Researcher: The target is a protein-tyrosine phosphatase from Myroides marinus, and the sequence shown may be only one domain of it.

Target sequence: MKKFILAFGLLVLQSTSIFAQETQKPILLPLEGAINFRDIGGYTTTTGKKVLTDKIFRSAEISTLTDKDLKELKDLHITSVIDFRGTDEAKQAPDKLPEGAQYYLCPAGSENVANGNYGDFIEKIKNNDDSFLMDFYGEKGVQYFGDRYRLMFDKLLNNSDKEAILYHCTGGRDRTGMATALIYYILQVPMETIEEDYVASNVFLKEKKKVGGDKSEQTYAAMVKATGLSKETIEERMALKPKYIRAFFEAINTKYGSVENFLKKEMNITSTDIEKLRQKYTK

Starting binder sequence: MKKEELKNLTDEEIEELAEEIEEEFEELKKKYKNGDPDLTADEMQEKLLELLDEIEEIAEANGQDPMDNKALRNLYEAIVHYITIKFQLF

Structure prediction before any mutation:
Amino acid sequence: MKKFILAFGLLVLQSTSIFAQETQKPILLPLEGAINFRDIGGYTTTTGKKVLTDKIFRSAEISTLTDKDLKELKDLHITSVIDFRGTDEAKQAPDKLPEGAQYYLCPAGSENVANGNYGDFIEKIKNNDDSFLMDFYGEKGVQYFGDRYRLMFDKLLNNSDKEAILYHCTGGRDRTGMATALIYYILQVPMETIEEDYVASNVFLKEKKKVGGDKSEQTYAAMVKATGLSKETIEERMALKPKYIRAFFEAINTKYGSVENFLKKEMNITSTDIEKLRQKYTK
Amino acid sequence: MKKEELKNLTDEEIEELAEEIEEEFEELKKKYKNGDPDLTADEMQEKLLELLDEIEEIAEANGQDPMDNKALRNLYEAIVHYITIKFQLF
Repeated sequence: MKKFILAFGLLVLQSTSIFAQETQKPILLPLEGAINFRDIGGYTTTTGKKVLTDKIFRSAEISTLTDKDLKELKDLHITSVIDFRGTDEAKQAPDKLPEGAQYYLCPAGSENVANGNYGDFIEKIKNNDDSFLMDFYGEKGVQYFGDRYRLMFDKLLNNSDKEAILYHCTGGRDRTGMATALIYYILQVPMETIEEDYVASNVFLKEKKKVGGDKSEQTYAAMVKATGLSKETIEERMALKPKYIRAFFEAINTKYGSVENFLKKEMNITSTDIEKLRQKYTK
Repeated sequence: MKKEELKNLTDEEIEELAEEIEEEFEELKKKYKNGDPDLTADEMQEKLLELLDEIEEIAEANGQDPMDNKALRNLYEAIVHYITIKFQLF
């Protein structure tokens, strides 16, 4: 009797584990001259389909790509490069493009949303005050970033099945992360997966570039001096957290009533366009 | 500026040096925003880190940490904020 009860109890636990979604991992594609470069495909949708690979790529800035990197991007059939950096950022660190790719600047300078004097940032880090990130992703961010993603969706809708896109900002985590979250929403990726993919940049931004220099170590040393905090504490307080991408979706719902209304109003993306995107980028 | 010239400064002299560095910082920000072709993102980061080194040198030459002097601390924090927002975050 006791052995049969234990066996039945274990079977029930295993049955619930069988129905649990398998944790899926981002597809990181290492480059010499850029970090956080990944294929956004591979995730399972709520309808049991998969997001296609080899179609949609994201990255940190690409101003220091090597010839080897550029050949790799060409071999991935990247024909559109979409830059979400501000105009000054793009001028001072121009993209390197794979042969035959078209460049599109969709400027979204982060300073236009994260208001405050420079002293306020250090004080906020000292006090574990993430209001600058909450504001960036909240209603101010939604209002500012709204139509900046329109061109990306136009390319996704009109690309052939042999073409791919790459979109990026500076770190490839915030402006690029919002773009990616909208794509995943359209493709019916579960919200938990969207959040997990979003925070994965925390790990990938620790990559070392082989080429193009990296002053992040010196900047962290300066932050340690300015705040009196350990590097690990500063990294944690500046890290992406699920609540930031949730705040983005919550602000959209508050302002527009739905993500679908936001897509239609700001980007002219209809329900027919949404269905077309699903047919093109999931199977 | 040489270390010997930085020693034994009054608080007022330190504040005057901080104001000079702040003027250079503001000029660099204007050049960078205006897209000066001689000021790439890599060169801008290097110049800003050099300003931080200058602040540390002034403090060290006077037996201080930059965070112990209000003028040096405020400037140091402003430069660190700018580098972080422009080149490391977002």

Modeller: Every structure and every verdict on binding here is computed; nothing has been measured in a laboratory.

Researcher: The first candidate carries Y76M and A78H, both on the binder's helix 3. Would this pair likely compromise the hold of the binder on the target?

Modeller: Yes, by a large margin in the predictions, so the starting design remains the best design so far. Tyr76 lies against the target's Ala222, Lys225 and Ala226. Met76 keeps the last two but loses Ala222. Ala78 has no steady target contact, while His78 rests on the target's Tyr118. Methionine has no aromatic ring, which may matter, but the contacts don't explain so large a drop, and the two edits can't be separated.

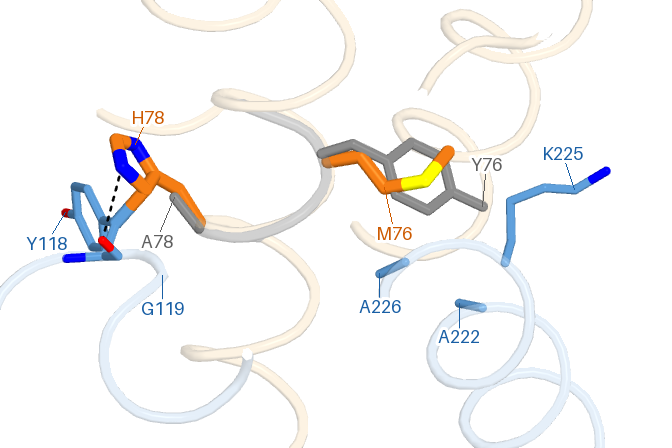
Y76M and A78H near the target's Tyr118, Gly119, Ala222, Lys225 and Ala226, with old side chains gray, new ones orange and target residues blue. Here and below, any dashes link polar atoms that lie close in one sampled model; a bond that most other predictions lack is treated as absent in the text.

Researcher: Next, Y76T alone on the starting design. Does the binder bind the target better with it?

Modeller: No, worse, according to the predictions, and the starting design stays in front. Thr76 only grazes Ala226, where Tyr76 covers Ala222, Lys225 and Ala226. The binder's Glu56 gains a salt bridge with the target's Lys225, but Phe90 loses its contact with Phe132. The likely reason is size: threonine is too small to replace tyrosine's broad ring.

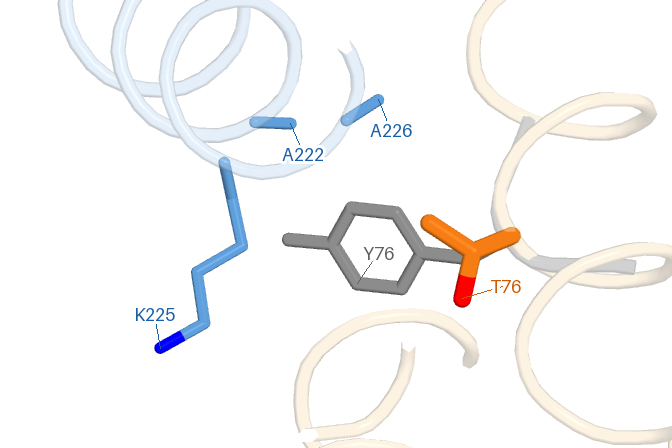
Y76T beside the target's Ala222, Lys225 and Ala226.

Researcher: Now Y76T is joined by Y82T, also on helix 3. Is this variant a weaker or stronger partner for the target?

Modeller: Weaker, it appears, and the predicted loss is large, so the starting design is kept. Thr76 again just grazes Ala226. Position 82 has no steady target contact before or after, yet two salt bridges disappear: the binder's Asp65 with Lys225, and Glu77 with Lys126. Ile85 gains contact with Glu111. Since Y76T alone costs less, Y82T seems to add harm, though the direct contacts don't show how.

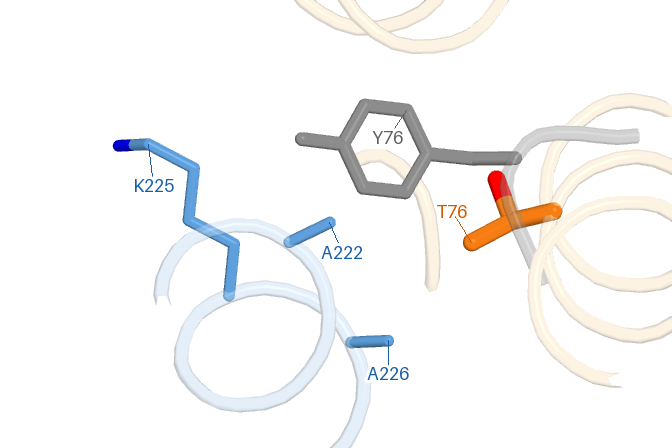
Y76T, from the candidate that also carries Y82T, beside the target's Ala222, Lys225 and Ala226.

Researcher: The next candidate puts V80Q on helix 3 and F90S at the binder's C-terminal end. Should it be considered a downgrade from the best design so far, still the starting one?

Modeller: Yes, a large downgrade by prediction, and the starting design stands. Val80 sits against the target's Ile122, Ala222 and Met223. Phe90 fills a site lined by Ser110, Phe132, Leu133, Phe136 and Asp174, and its backbone hydrogen-bonds to Arg175. With both edits, the model can't place the binder reliably, so there are no new contacts to read. Polar side chains probably suit these largely greasy surroundings poorly, but neither edit is tested alone.

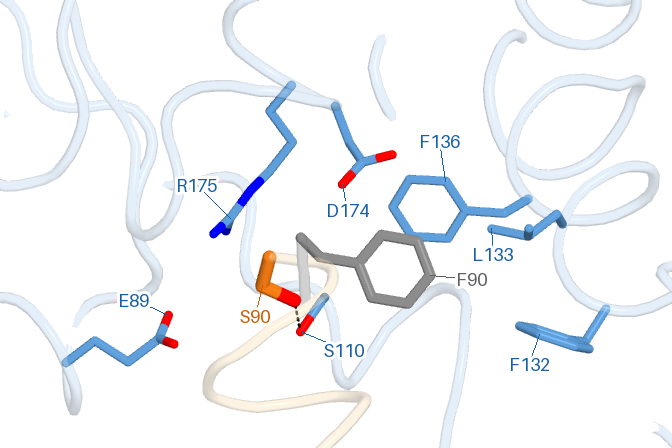
F90S near the target's Glu89, Ser110, Phe132, Leu133, Phe136, Asp174 and Arg175.

Researcher: L49A on helix 2 and Y76H on helix 3 come together, again on the starting design. Would they likely compromise the binder's hold?

Modeller: Yes, and heavily, the predictions say; the starting design is still the best design so far. Leu49 lies against the target's Lys215 and Gln218, and Tyr76 against Ala222, Lys225 and Ala226. No trustworthy placement comes back for the edited binder. Both new side chains are smaller than the old, so lost coverage is a reasonable guess, with the blame unassigned between them.

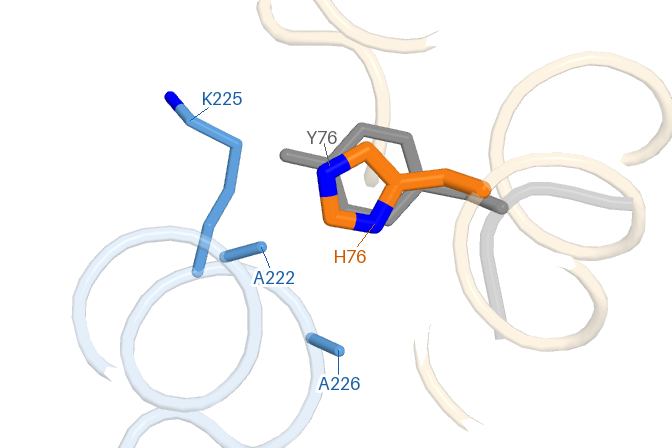
Y76H near the target's Ala222, Lys225 and Ala226.

Researcher: A41G is on helix 2, and M67F is in the loop before helix 3. Does the starting design bind better with both?

Modeller: No, worse, in the predictions, so neither is adopted. Gly41 keeps the backbone-to-backbone hydrogen bond with the target's Gln92. Phe67 even adds Lys225 to Met67's contact with Ala226. Around Lys225, the salt bridge from the binder's Asp65 gives way to one from Glu56. These contacts don't account for the loss. Glycine tends to loosen helices, which might contribute, but the pair leaves that open.

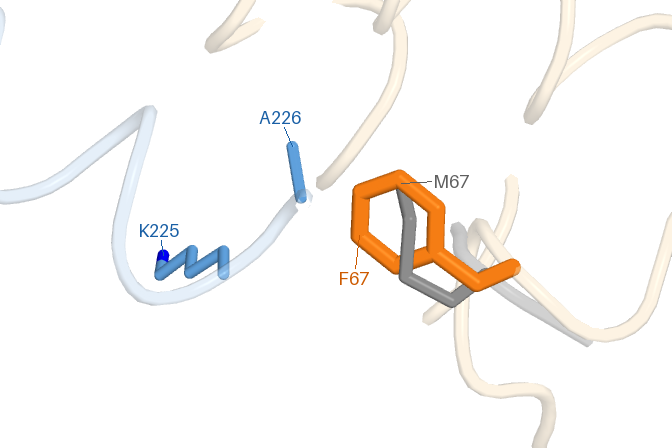
M67F beside the target's Lys225 and Ala226.

Researcher: What about Y76D with Y82N, both on helix 3 of the starting design? Is that a weaker or stronger partner?

Modeller: Weaker, it appears, with a large predicted drop; the starting design remains. The model finds no dependable position for this binder, so the contacts of Asp76 and Asn82 can't be described. Tyr76's contacts with Ala222, Lys225 and Ala226 can no longer be counted on. Exchanging two large aromatic side chains for small polar ones is a plausible cause, though the candidate doesn't say which exchange matters more.

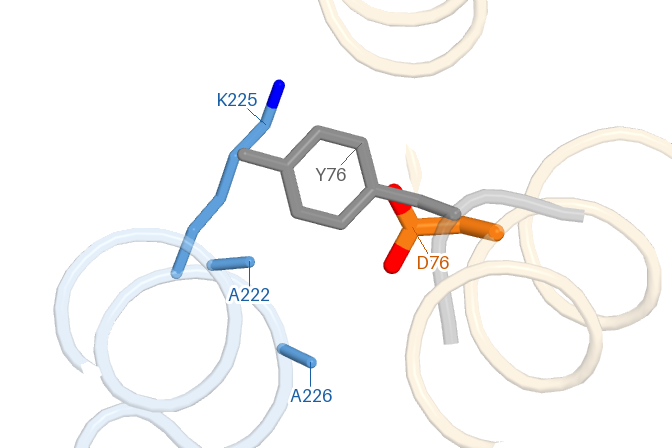
Y76D near the target's Ala222, Lys225 and Ala226.

Researcher: I85M is a single edit on helix 3. Should it be considered a downgrade from the starting design?

Modeller: No, essentially a lateral move by prediction, so the starting design, with Ile85, is kept. Ile85 rests on the target's Phe121, and Met85 does too. Nearby, the binder's Lys86 loses its salt bridge with Glu111. Both side chains are greasy and similar in bulk, which probably explains why little changes.

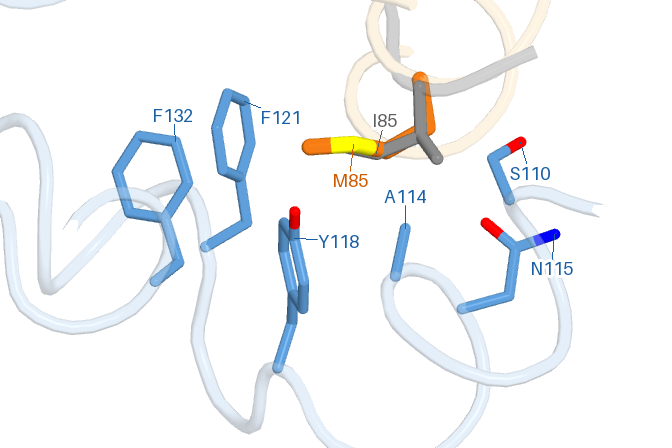
I85M near the target's Ser110, Ala114, Asn115, Tyr118, Phe121 and Phe132.

Researcher: L49F returns to helix 2, alone this time. Would it likely compromise the hold on the target?

Modeller: Unlikely; the hold is predicted to tighten, and L49F becomes part of the best design so far. Leu49 touches Lys215 and Gln218, and Phe49 keeps both while adding Thr219. Tyr76 gives up Ala222 but stays on Lys225 and Ala226. The larger aromatic side chain probably covers more of this patch than leucine does.

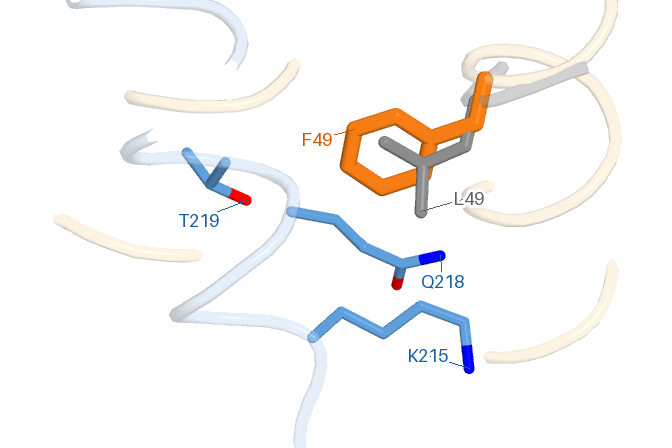
L49F against the target's Lys215, Gln218 and Thr219.

Researcher: With Phe49 in place, Y76D is tried by itself. Does the binder bind better?

Modeller: No, worse, the predictions suggest, so Tyr76 stays alongside Phe49. Asp76 only brushes Ala226, where Tyr76 covers Lys225 and Ala226. The binder's Asp65 loses its salt bridge with Lys225, and Leu89 leaves Phe132. Ile85 picks up Phe132, and Phe90 gains a backbone-to-backbone hydrogen bond with Gly171. A negative charge near Lys225 sounds attractive, but aspartate is short, and no salt bridge from it appears.

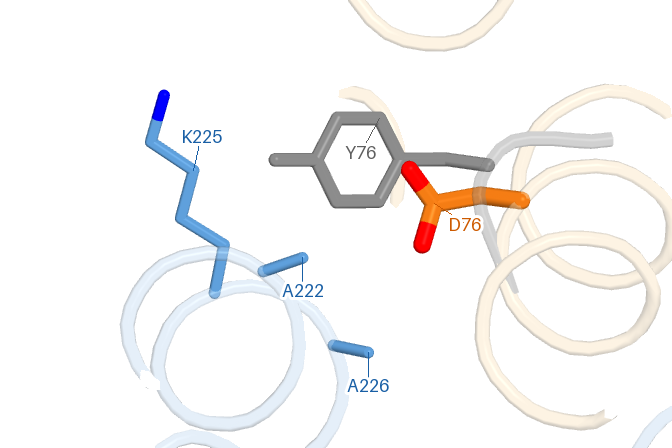
Y76D beside the target's Ala222, Lys225 and Ala226.

Researcher: F87Y, near the end of helix 3, is next on the Phe49 design. Is it a weaker or stronger partner?

Modeller: Apparently neither; the predictions rank it about level, and the Phe49 design is retained with Phe87. Phe87 only skims the target's Thr170, and Tyr87 has no steady target contact. With so little interaction at stake, a small change in outcome is unsurprising.

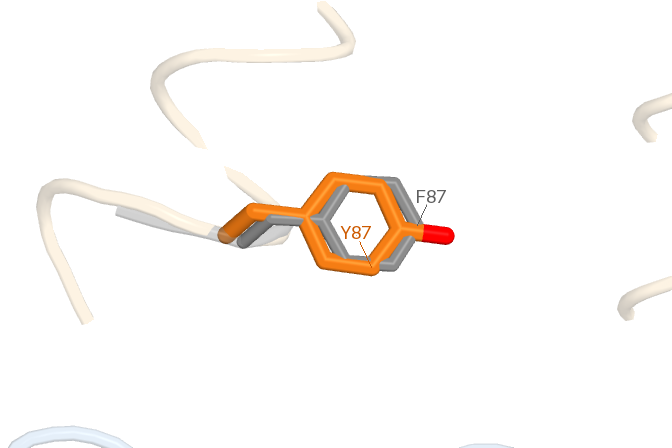
F87Y, with no target residue close enough to be drawn.

Researcher: L52Y and E56R are both on helix 2, added to the Phe49 design. Is this candidate a downgrade?

Modeller: Yes, a large one by prediction, and the Phe49 design holds its place. Leu52 merely skirts Ala222, while Tyr52 rests firmly on it. Glu56 lies against Lys225, but Arg56 has no steady target contact. Phe90 also gains Tyr118. Arginine's positive charge would be expected to avoid the lysine, a possible cause, but L52Y is there too and the shares are unknown.

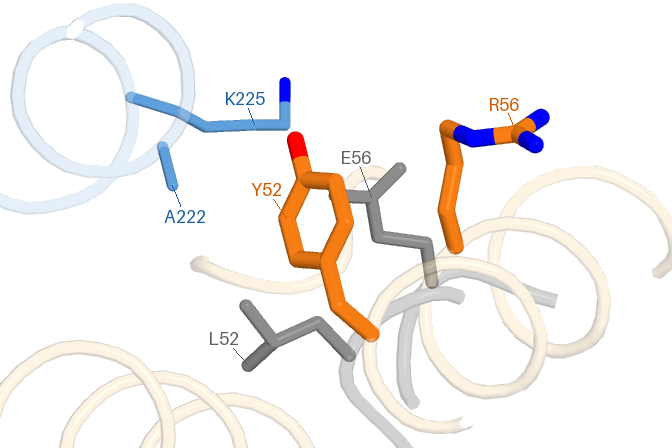
L52Y and E56R near the target's Ala222 and Lys225.

Researcher: Y32K on helix 1 now comes with Y76M on helix 3, still on the Phe49 design. Would this likely compromise the hold?

Modeller: Yes, severely, in the predictions, so neither edit is carried forward. Lys32 still lies on Gln92, as Tyr32 does. Met76 keeps Ala226 but loses Lys225. Elsewhere, the binder loses Asp36's backbone hydrogen bond to Gln92, Asp65's salt bridge with Lys225 and Pro66's contact with that lysine. Glu56 gains a salt bridge there, and Val80 reaches Ala226. Weaker coverage of Lys225 may contribute, but the edits remain entangled.

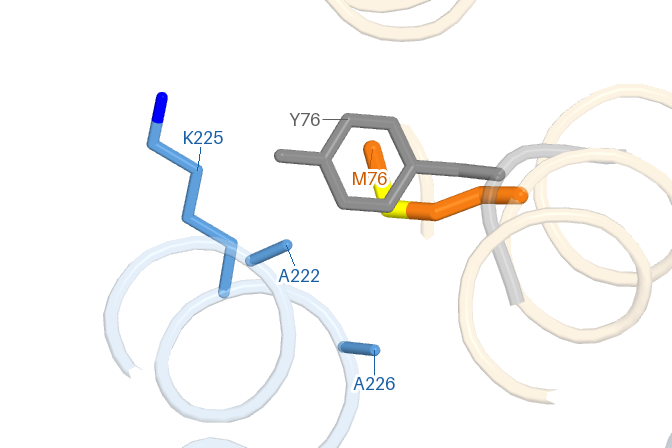
Y76M near the target's Ala222, Lys225 and Ala226.

Researcher: K86Q and Q88F, both on helix 3, are added to the Phe49 design. Does the binder bind the target better?

Modeller: Yes, better, by prediction, and both edits join the best design so far. Gln86 swaps Lys86's salt bridge with Asp88 for a hydrogen bond. Gln88 touches Ser216 and Thr219 and hydrogen-bonds to Ser216. Phe88 loses that bond but keeps both contacts and adds Tyr220, Met223 and Met238. Its greasy ring probably suits the methionines, though the pair doesn't isolate its effect. One blemish is the binder's Glu77, now close to the like-charged Asp120.

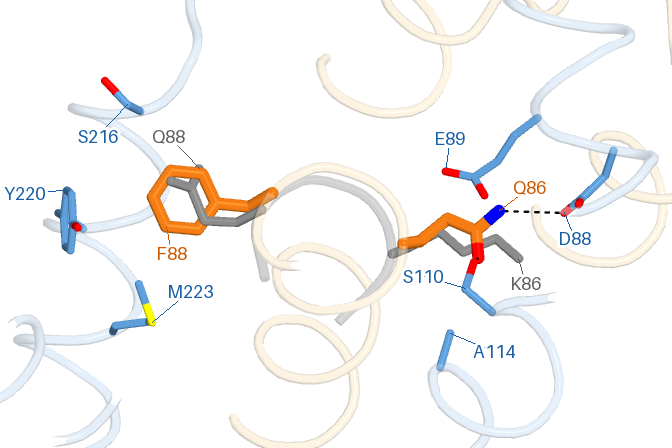
Q88F and K86Q near the target's Asp88, Glu89, Ser110, Ala114, Ser216, Tyr220 and Met223.

Researcher: Which design finishes in front?

Modeller: The one with L49F, K86Q and Q88F, predicted to bind better than the start.

Final binder sequence: MKKEELKNLTDEEIEELAEEIEEEFEELKKKYKNGDPDLTADEMQEKLFELLDEIEEIAEANGQDPMDNKALRNLYEAIVHYITIQFFLF

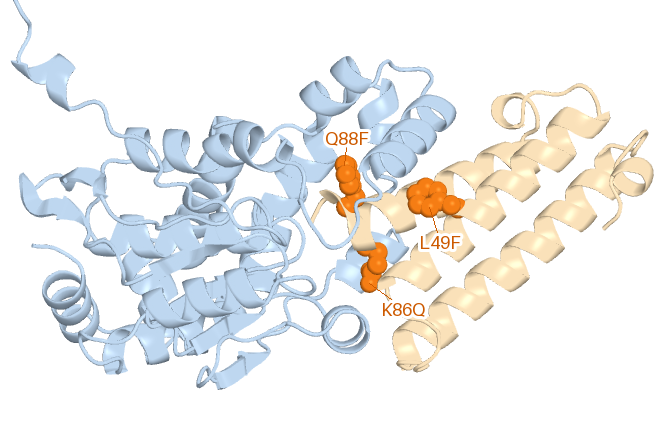
The whole final complex, with the target pale blue, the binder pale orange and the side chains that differ from the start as orange spheres.

Researcher: What does this target want from a binder?

Modeller: The predictions favor a broad, mostly greasy face on helix 3, supported by helix 2. Position 76 gives the most repeated lesson: keep tyrosine over Lys225 and Ala226. Threonine and aspartate each lose there on their own, and methionine and histidine lose in company.

At position 49, phenylalanine is favored over leucine against Lys215, Gln218 and Thr219. Alanine looks risky, though it is tried only beside Y76H. Phenylalanine at 88 is promising near Met223 and Met238, but its gain is shared with glutamine at 86, where either lysine or glutamine can engage Asp88.

Keep Val80 and the C-terminal Phe90 among their greasy neighbors; replacing both with polar residues is predicted to be very costly, with the shares unknown. Position 85 accepts isoleucine or methionine, and 87 accepts phenylalanine or tyrosine. Tyr82 is best left alone, since Y82T appears to deepen a loss.

Near Lys225, acidic Asp65 and Glu56 make sense, and a positive charge at 56 is a doubtful choice. Above all, avoid small or polar replacements where a large side chain covers the target, and don't assume that one new contact makes up for lost coverage.